Mutating an antibody against Acidianus RNA polymerase subunit M

The target was DNA-directed RNA polymerase subunit M from Acidianus, or possibly one domain of it: MTNKKEKRTAIITQSDFLYGICVFRGQFLEHLFLDKNKDKLINSFKTSSIYNEVNTFDEDPLLKSICQNILDKLSQKINKIKS

The binder began as this antibody Fv: VH: EVQLVQSGAEVKKPGASVKVSCKASGYTFTFYKIYWVRQAPGQGLEWIGEINILKDKKNFNEKFKSRATLTVDTSTSTAYLELSSLRSEDTAVYYCARGNGFDYWGQGTLVTVSS VL: DIQMTQSPSSLSASVGDRVTITCKASQNVGSYLAWFQQKPGKAPKGLIRSASSLLSGVPSRFSGSGSGTDFTLTISSLQPEDFATYYCQQSDNLPYTFGQGTKVEIK

Structure prediction before any mutation:
């Protein structure tokens, strides 16, 4: 039996100009990485201490929705400031 | 859009090998697992194995472990299944799929093994 | 290997009917259960993962329930495009295994 509680799942998504990686333990968001540049985002994630704790990226609908909502709110807030 | 595009149909003789390709696009290839599944004519689905590209780790159904090889080429975002020592029972449509829930599937590759 | 047994093997129903398909695992798989739809000549398409989580783009008439060994896929109002074979699949333990399929025919 695999110890599923100890492994983290990552979600990568985008909202407008903003890219994000959300790292979950179960349904709880533990870490968030953000960047306007996708390659920089990926590099930041891979060089972080969290990378070694992530087993895989996933498309879990619930986790994706949580992560997407966070990025949507952030990108909308940034766009409102620029306008 | 996420796409998985597989190589074309193959006809092989018993004892030969086949290598099926699966080219991915529309996402960060190295982040997600690639799963391989087959379906014999008129039959259900059978899991062959997986490759976790992020962690460079493979898992196989024991039924295929001695004959199946899973590889990737990250420069072309392409995954490969090679199945050796083919028998007529290996005649099937071979699929690649992405993600832990098989959220995107390739179109399938028919492999026919006949003398 | 974990055996996945679907019931029924086939069924016929009318447009608008509520259709229920069951899947039983030979041992506890928690919630690591997915449902797939496959139309003739096509690759399978994911419907539900983690027993009850609807995948993106899947109509809300599809729902899943259950945990442990007993799982159910429900189509609340069958549509003509739902003619297909449905498979459950466990991902709790290697090798991942599929049910034998349930063919749904629409009259």
């Amino acid at each position: 039996m695999t110890n599923k509680k100890e492994k983290r799942t990552a979600i990568i998504t985008q909202s407008d100009f903003l890219y994000g990686i959300c790292v979950f333990r179960g349904q709880f968001l533990e870490h968030l990485f953000l960047d306007k540049n996708k390659d920089k985002l990926i590099n930041s994630f891979k060089t972080s201490s969290i990378y070694n704790e992530v087993n895989t990226f996933d498309e879990d609908p619930l986790l994706k929705s949580i992560c997407q909502n966070i990025l949507d709110k952030l990108s909308q807030k940034i766009n409102k400031i620029k306008s | 859009e996420v796409q998985l595009v597989q190589s074309g149909a193959e006809v092989k003789k018993p004892g030969a090998s086949v290598k099926v390709s699966c080219k991915a696009s529309g996402y960060t290839f190295t982040f997600y697992k690639i799963y391989w599944v087959r379906q014999a004519p008129g039959q259900g689905l059978e899991w062959i194995g997986e490759i976790n590209i992020l962690k460079d780790k493979k898992n196989f159904n024991e039924k295929f472990k001695s004959r199946a090889t899973l590889t990737v080429d990250t420069s072309t975002s392409t995954a490969y299944l090679e199945l050796s020592s083919l028998r007529s029972e290996d005649t099937a449509v071979y699929y690649c799929a992405r993600g832990n829930g098989f959220d995107y599937w390739g179109q399938g590759t028919l492999v026919t093994v006949s003398s | 290997d974990i055996q996945m047994t679907q019931s029924p093997s086939s069924l016929s129903a009318s447009v608008g009917d509520r259709v229920t398909i069951t899947c039983k695992a030979s041992q506890n798989v928690g919630s690591y259960l997915a449902w797939f739809q496959q139309k003739p000549g096509k690759a399978p398409k994911g419907l539900i993962r983690s027993a009850s989580s609807l995948l993106s783009g899947v109509p809300s008439r599809f729902s899943g329930s259950g945990s442990g060994t007993d799982f159910t896929l429900t189509i609340s109002s069958l549509q003509p495009e739902d003619f297909a074979t449905y498979y459950c699949q466990q991902s709790d333990n290697l090798p991942y295994t599929f049910g034998q399929g349930t063919k749904v025919e629409i009259k």

The site centered on a target loop from Asn55 to Asp60, in which Phe57 precedes three acidic residues. Around it lay hydrophobic Ile12, Ile42 and Tyr51, along with Lys38 and the lysine-rich N-terminus. Binder residues carry H: or L: for the heavy or light chain and are numbered sequentially along each, while target residues have no prefix. All structures and binding effects were computed, and none was measured.

The model said that H:R98K, in CDR-H3, strengthened the interface. Arginine had formed a salt bridge with Glu59, whereas lysine hardly reached it, and H:Tyr32 also let go of Glu59. Meanwhile, H:Phe31 settled against Lys38, and H:Leu54 and H:Lys55 gained contacts with Tyr51. These adjustments may have outweighed the lost charge pair. This design became the running best.

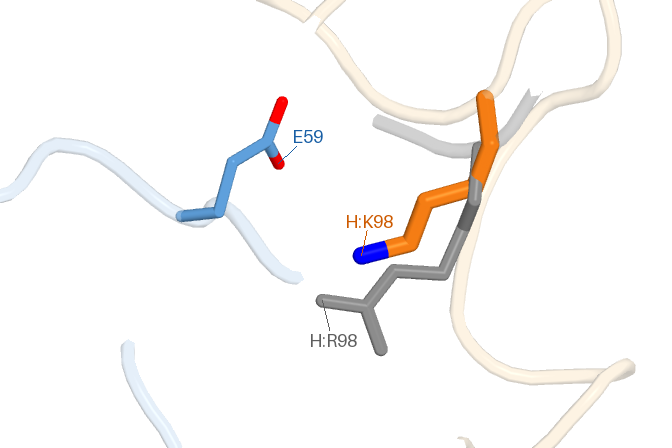
H:R98K beside Glu59, with the old side chain gray, the new one orange and the target blue. These views use one predicted model apiece and draw its polar contacts as dashes; the description keeps to bonds found in a majority of the models.

With L:G30V, L:S53W and L:L55T, the binder was expected to bind worse. The CDR-L2 tryptophan found Pro61 and Leu62, but neither of the other new residues engaged the target, and H:Gly101 and H:Asp103 lost contacts with Glu59. Added packing at the edge may have disturbed the center. The mutations were dropped.

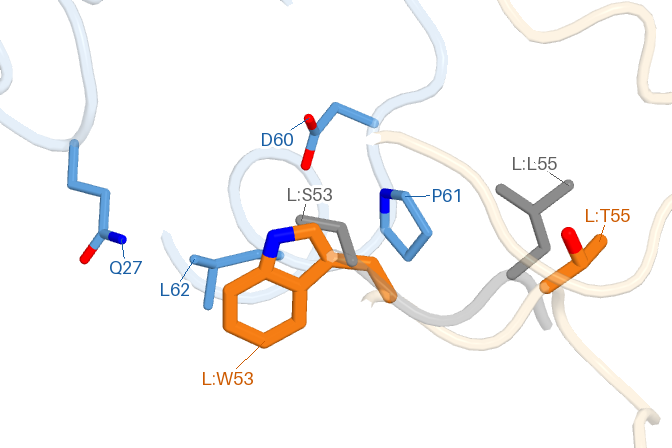
L:S53W and L:L55T, shown with Asp60, Pro61 and Leu62.

The predicted effect of H:F31E, H:F102M and L:L94T was favorable. In CDR-H1, glutamate gave up phenylalanine's contact with Ile42 but formed a salt bridge with Lys38. It still lay against Ile12 and Phe57 and kept the backbone hydrogen bonds to Thr56 and Phe57. The other two positions had little or no target contact, making the charge pair a plausible but unisolated cause. All three were carried forward.

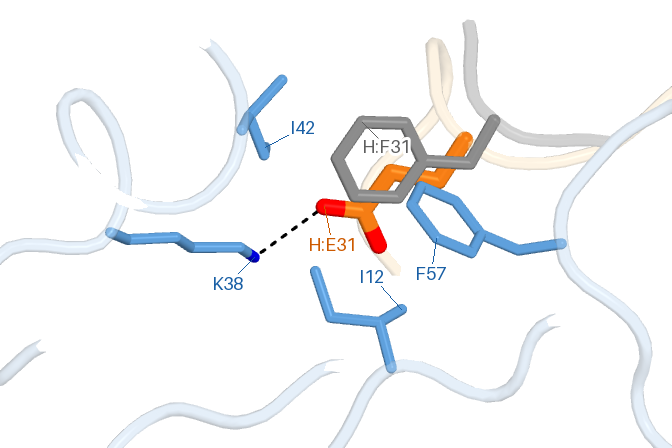
H:F31E among Ile12, Lys38, Ile42 and Phe57.

Compared with the running best, L:R49P produced much looser predicted binding, and the binder could not be placed reliably. This framework arginine had formed salt bridges with Asp58 and Glu59. Proline removes the charge and constrains the backbone, and either could have mattered. Arginine stayed.

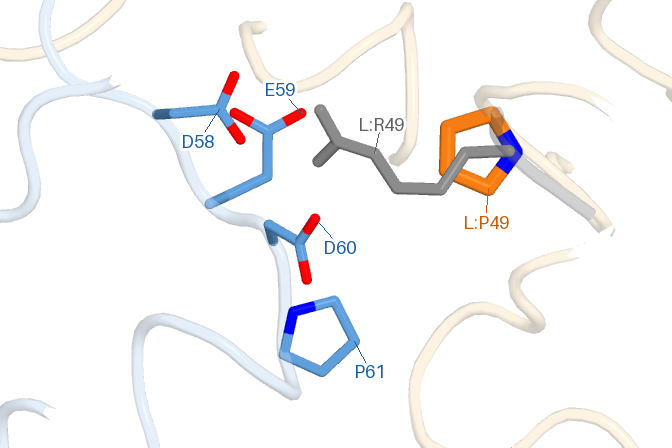
L:R49P laid onto the earlier pose, near Asp58, Glu59 and Asp60.

After H:T28S and L:L54Q, predicted affinity held about level. Serine retains a hydroxyl, and it preserved threonine's hydrogen bond from CDR-H1 to Lys38, suggesting that the methyl group mattered little. The CDR-L2 glutamine only grazed Pro61. The running best was unchanged.

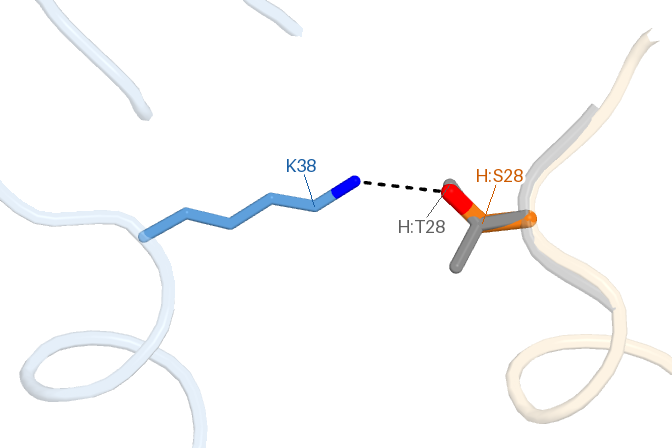
H:T28S next to Lys38.

According to the model, H:N52Y with H:D103T strengthened the interface. In CDR-H2, tyrosine traded asparagine's hydrogen bonds to Asn55 for packing against Asn55 and Thr56, while H:Lys57 gained a hydrogen bond to Asn55. In CDR-H3, aspartate had held a negative charge close to Glu59, and neutral threonine hydrogen-bonded to it instead. Better packing, relieved repulsion or both may have helped. The pair joined the running best.

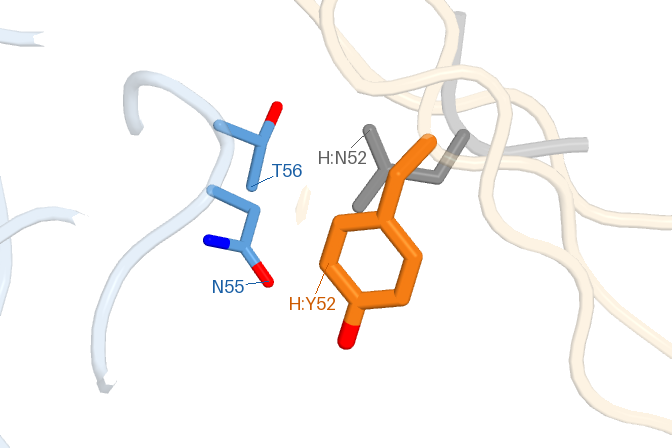
H:N52Y alongside Asn55 and Thr56.

With H:L54F, H:K98P and L:D92H, the binder was predicted to bind far worse, and no dependable complex emerged. H:Leu54 had rested against Lys46, Tyr51 and Phe57, and L:Asp92 in CDR-L3 had paired with Lys4 and Lys7. Extra bulk, lost charge or a proline distorting CDR-H3 could each have been responsible. None was kept.

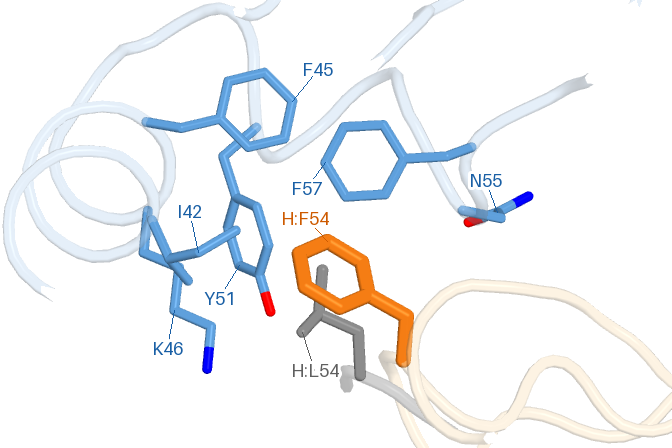
H:L54F with Phe45, Lys46, Tyr51 and Phe57.

The computed effect of H:E31L and H:Y52D was unfavorable. Leucine covered Ile12, Ile42 and Phe57, but the Lys38 salt bridge and the backbone hydrogen bonds to the loop disappeared. Aspartate scarcely met Asn55, where tyrosine had lain across it and Thr56. The added hydrophobic contact apparently did not repay these losses, and the design was set aside.

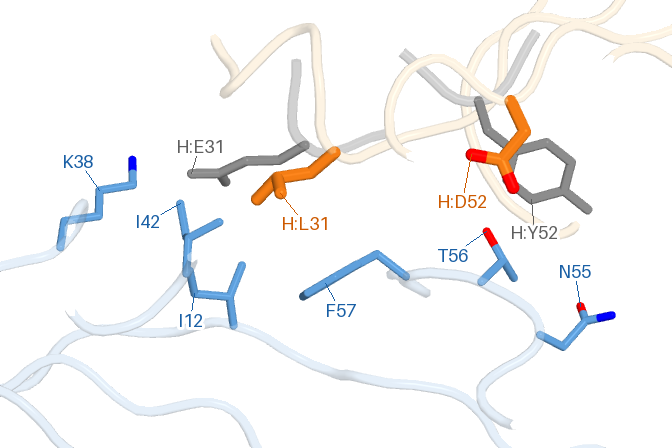
H:E31L and H:Y52D with Ile12, Lys38, Asn55, Thr56 and Phe57.

Relative to the running best, H:L54A and H:G101S gave far looser modelled binding. Alanine only brushed Lys46 and Tyr51 and no longer reached Phe57, probably leaving that patch underfilled. Serine lost glycine's backbone hydrogen bond to Glu59, perhaps because this turn of CDR-H3 suits a residue without a side chain. Both mutations were discarded.

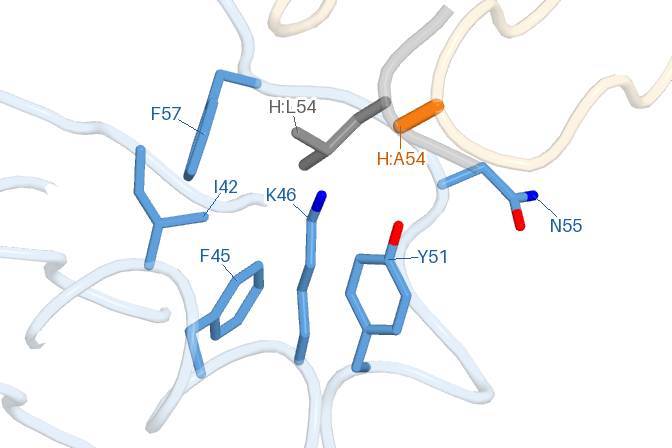
H:L54A facing Lys46, Tyr51 and Phe57.

As a result of H:G101A, L:N28L and L:Y32L, predicted affinity fell sharply, leaving the binder's placement uncertain. In CDR-L1, L:Tyr32 had leaned on Lys7 and hydrogen-bonded to its backbone, a bond that leucine's side chain cannot make. L:Asn28 had been peripheral, while H:Gly101 had held Glu59. Their contributions could not be separated, and the running best stood.

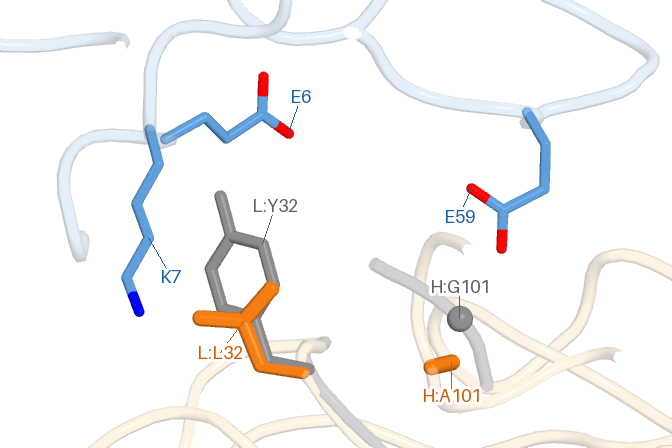
L:Y32L and H:G101A laid onto the earlier pose, with Glu6, Lys7 and Glu59.

The model said that H:K55F greatly weakened the interface. The CDR-H2 lysine had lain along Tyr51 and Asn55. Phenylalanine nestled among Ile21, Ile42, Phe45, Lys46, Tyr51 and Phe57, but the binder shifted, and H:Glu31 lost Ile12 and its backbone bonds to Thr56 and Phe57. One well-packed ring seemingly came at the expense of alignment with the loop, so lysine remained.

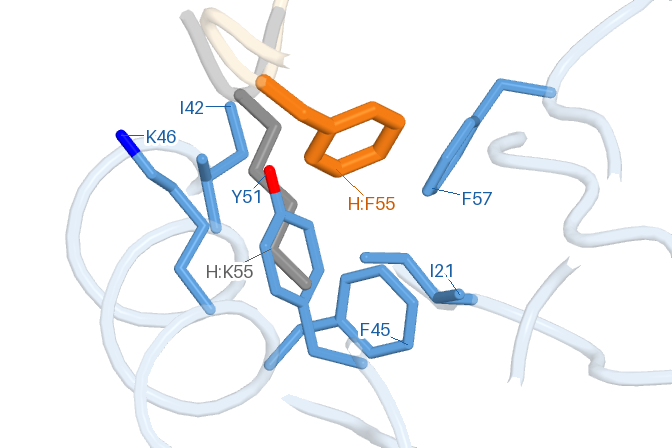
H:K55F with Ile21, Phe45, Tyr51 and Phe57, the old binder laid onto the new pose.

With L:Y32N and L:D92S, the binder was expected to bind worse. Neither replacement kept a steady hold on the target. Tyrosine's contacts with Lys7 vanished, as did aspartate's salt bridges to Lys4 and Lys7, suggesting that these lysines favor a ring beside their aliphatic stems and an acid near their tips. Neither mutation was retained.

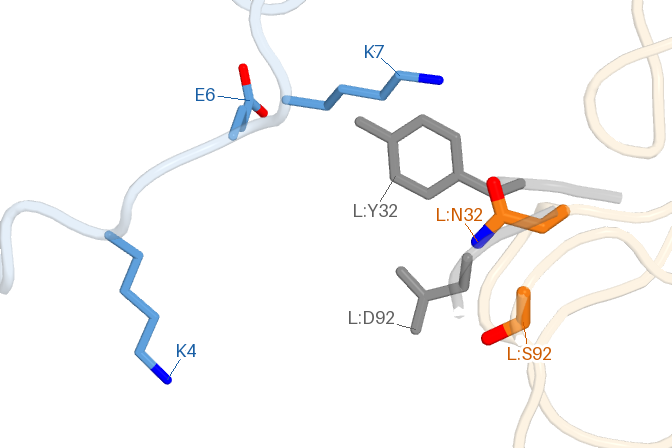
L:D92S and L:Y32N near Lys4, Glu6 and Lys7.

For H:E31Y, H:Y52G and H:N100W, the predicted effect was strongly unfavorable. H:Tyr31 preserved the backbone bonds and added Ile42, but lost the Lys38 salt bridge. Glycine left nothing to cover Asn55 and Thr56. In CDR-H3, tryptophan spread over Glu59, Asp60 and Pro61 without asparagine's hydrogen bonds to Asp58 and Glu59. Bulk seemed a poor substitute for polar pairing, and the design was dropped.

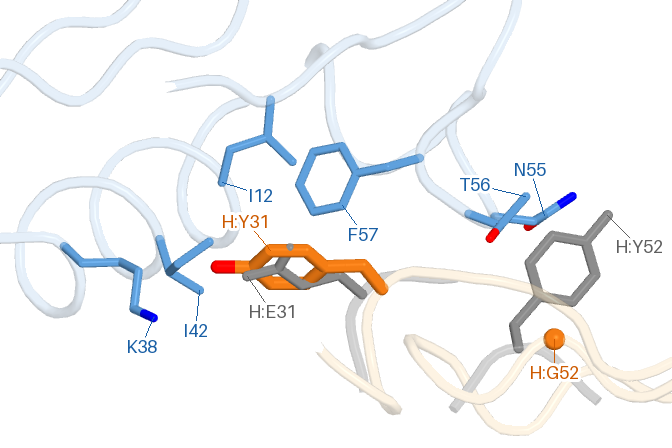
H:E31Y and H:Y52G with Lys38, Ile42, Asn55, Thr56 and Phe57.

Against the running best, H:Y52G and H:N100Y produced much looser computed binding. Glycine again gave up the packing on Asn55 and Thr56, and H:Tyr100 touched Asp58 without hydrogen-bonding to it. A large loss thus occurred even with H:Glu31 present, although it could not be assigned to either mutation alone. Both were left behind.

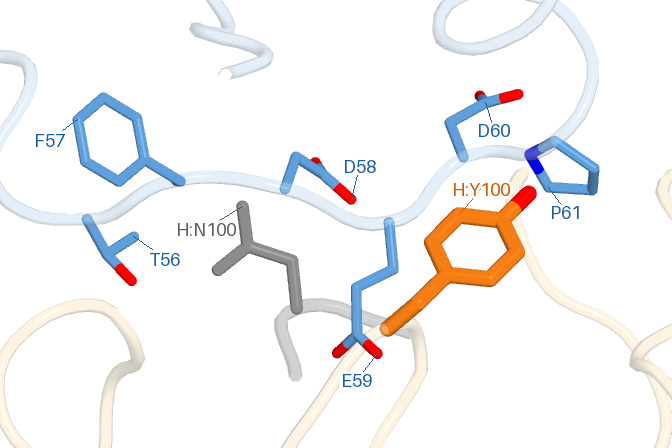
H:N100Y beside the target stretch from Thr56 to Pro61.

Following L:S50V, in CDR-L2, predicted affinity decreased. Serine and valine alike only skimmed Asp60, and L:Leu55 even gained contact with Pro61. The contacts did not explain this result. Serine was kept.

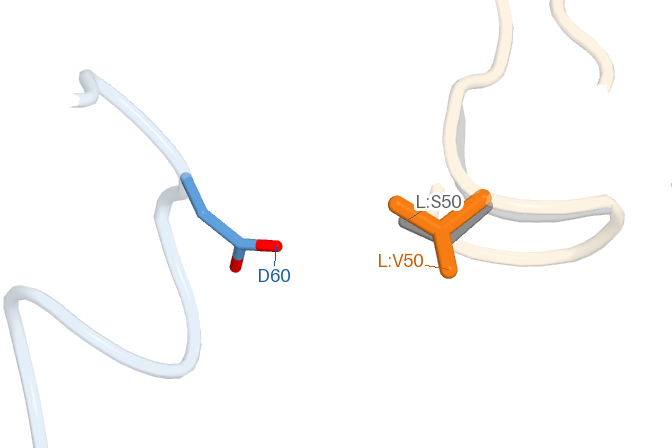
L:S50V next to Asp60.

The model indicated that H:E31D with L:S56F weakened the interface. Aspartate kept the Lys38 salt bridge, the backbone bonds and the packing on Phe57, but, being one methylene shorter, missed Ile12. The CDR-L2 phenylalanine lost serine's faint contact with Pro61, and H:Thr103 stopped resting against Glu59. Glutamate's length may therefore matter, though it was not tested alone. The running best remained.

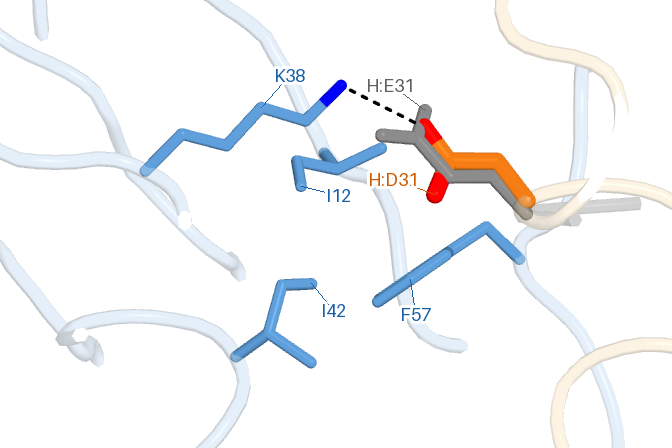
H:E31D among Ile12, Lys38, Ile42 and Phe57.

The best design overall carried H:F31E, H:N52Y, H:R98K, H:F102M, H:D103T and L:L94T. Its complex was modelled with confidence, and it was predicted to bind far better than the starting antibody: VH: EVQLVQSGAEVKKPGASVKVSCKASGYTFTEYKIYWVRQAPGQGLEWIGEIYILKDKKNFNEKFKSRATLTVDTSTSTAYLELSSLRSEDTAVYYCAKGNGMTYWGQGTLVTVSS VL: DIQMTQSPSSLSASVGDRVTITCKASQNVGSYLAWFQQKPGKAPKGLIRSASSLLSGVPSRFSGSGSGTDFTLTISSLQPEDFATYYCQQSDNTPYTFGQGTKVEIK

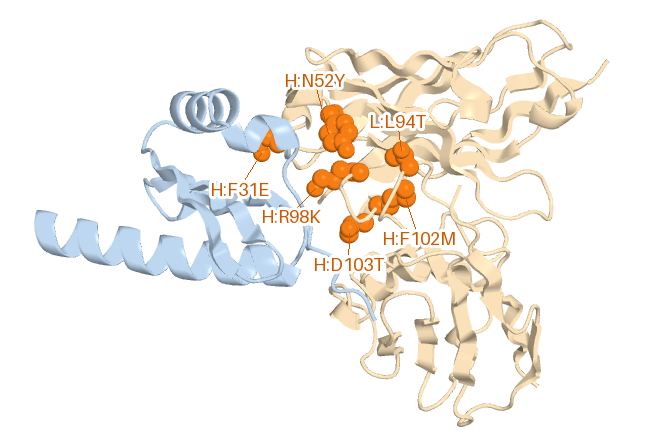
The final complex, with the target pale blue, the binder pale orange and the mutated side chains as orange spheres.

The predictions favored a binder that followed the target's Asn55 to Asp60 loop closely. At one end, that meant an acid long enough to meet both Lys38 and Ile12 (H:Glu31), a hydroxyl near Lys38 (H:Thr28 or serine), an aromatic ring over Asn55 and Thr56 (H:Tyr52), and a medium hydrophobic side chain against Tyr51 and Phe57 (H:Leu54). The acidic end suited compact, neutral hydrogen-bonding partners (H:Asn100, H:Thr103 and the backbone of H:Gly101), backed by positive L:Arg49. The N-terminal lysines suited aromatic L:Tyr32 and acidic L:Asp92.

Most of these preferences were inferred from combined mutations. Single mutations favored H:Lys98 over arginine, L:Arg49 over proline, H:Lys55 over phenylalanine and L:Ser50 over valine. Overall, the predictions argued against placing an acid beside Glu59, trimming the side chains that cover the loop, or adding hydrophobic bulk at the cost of the loop's hydrogen bonds.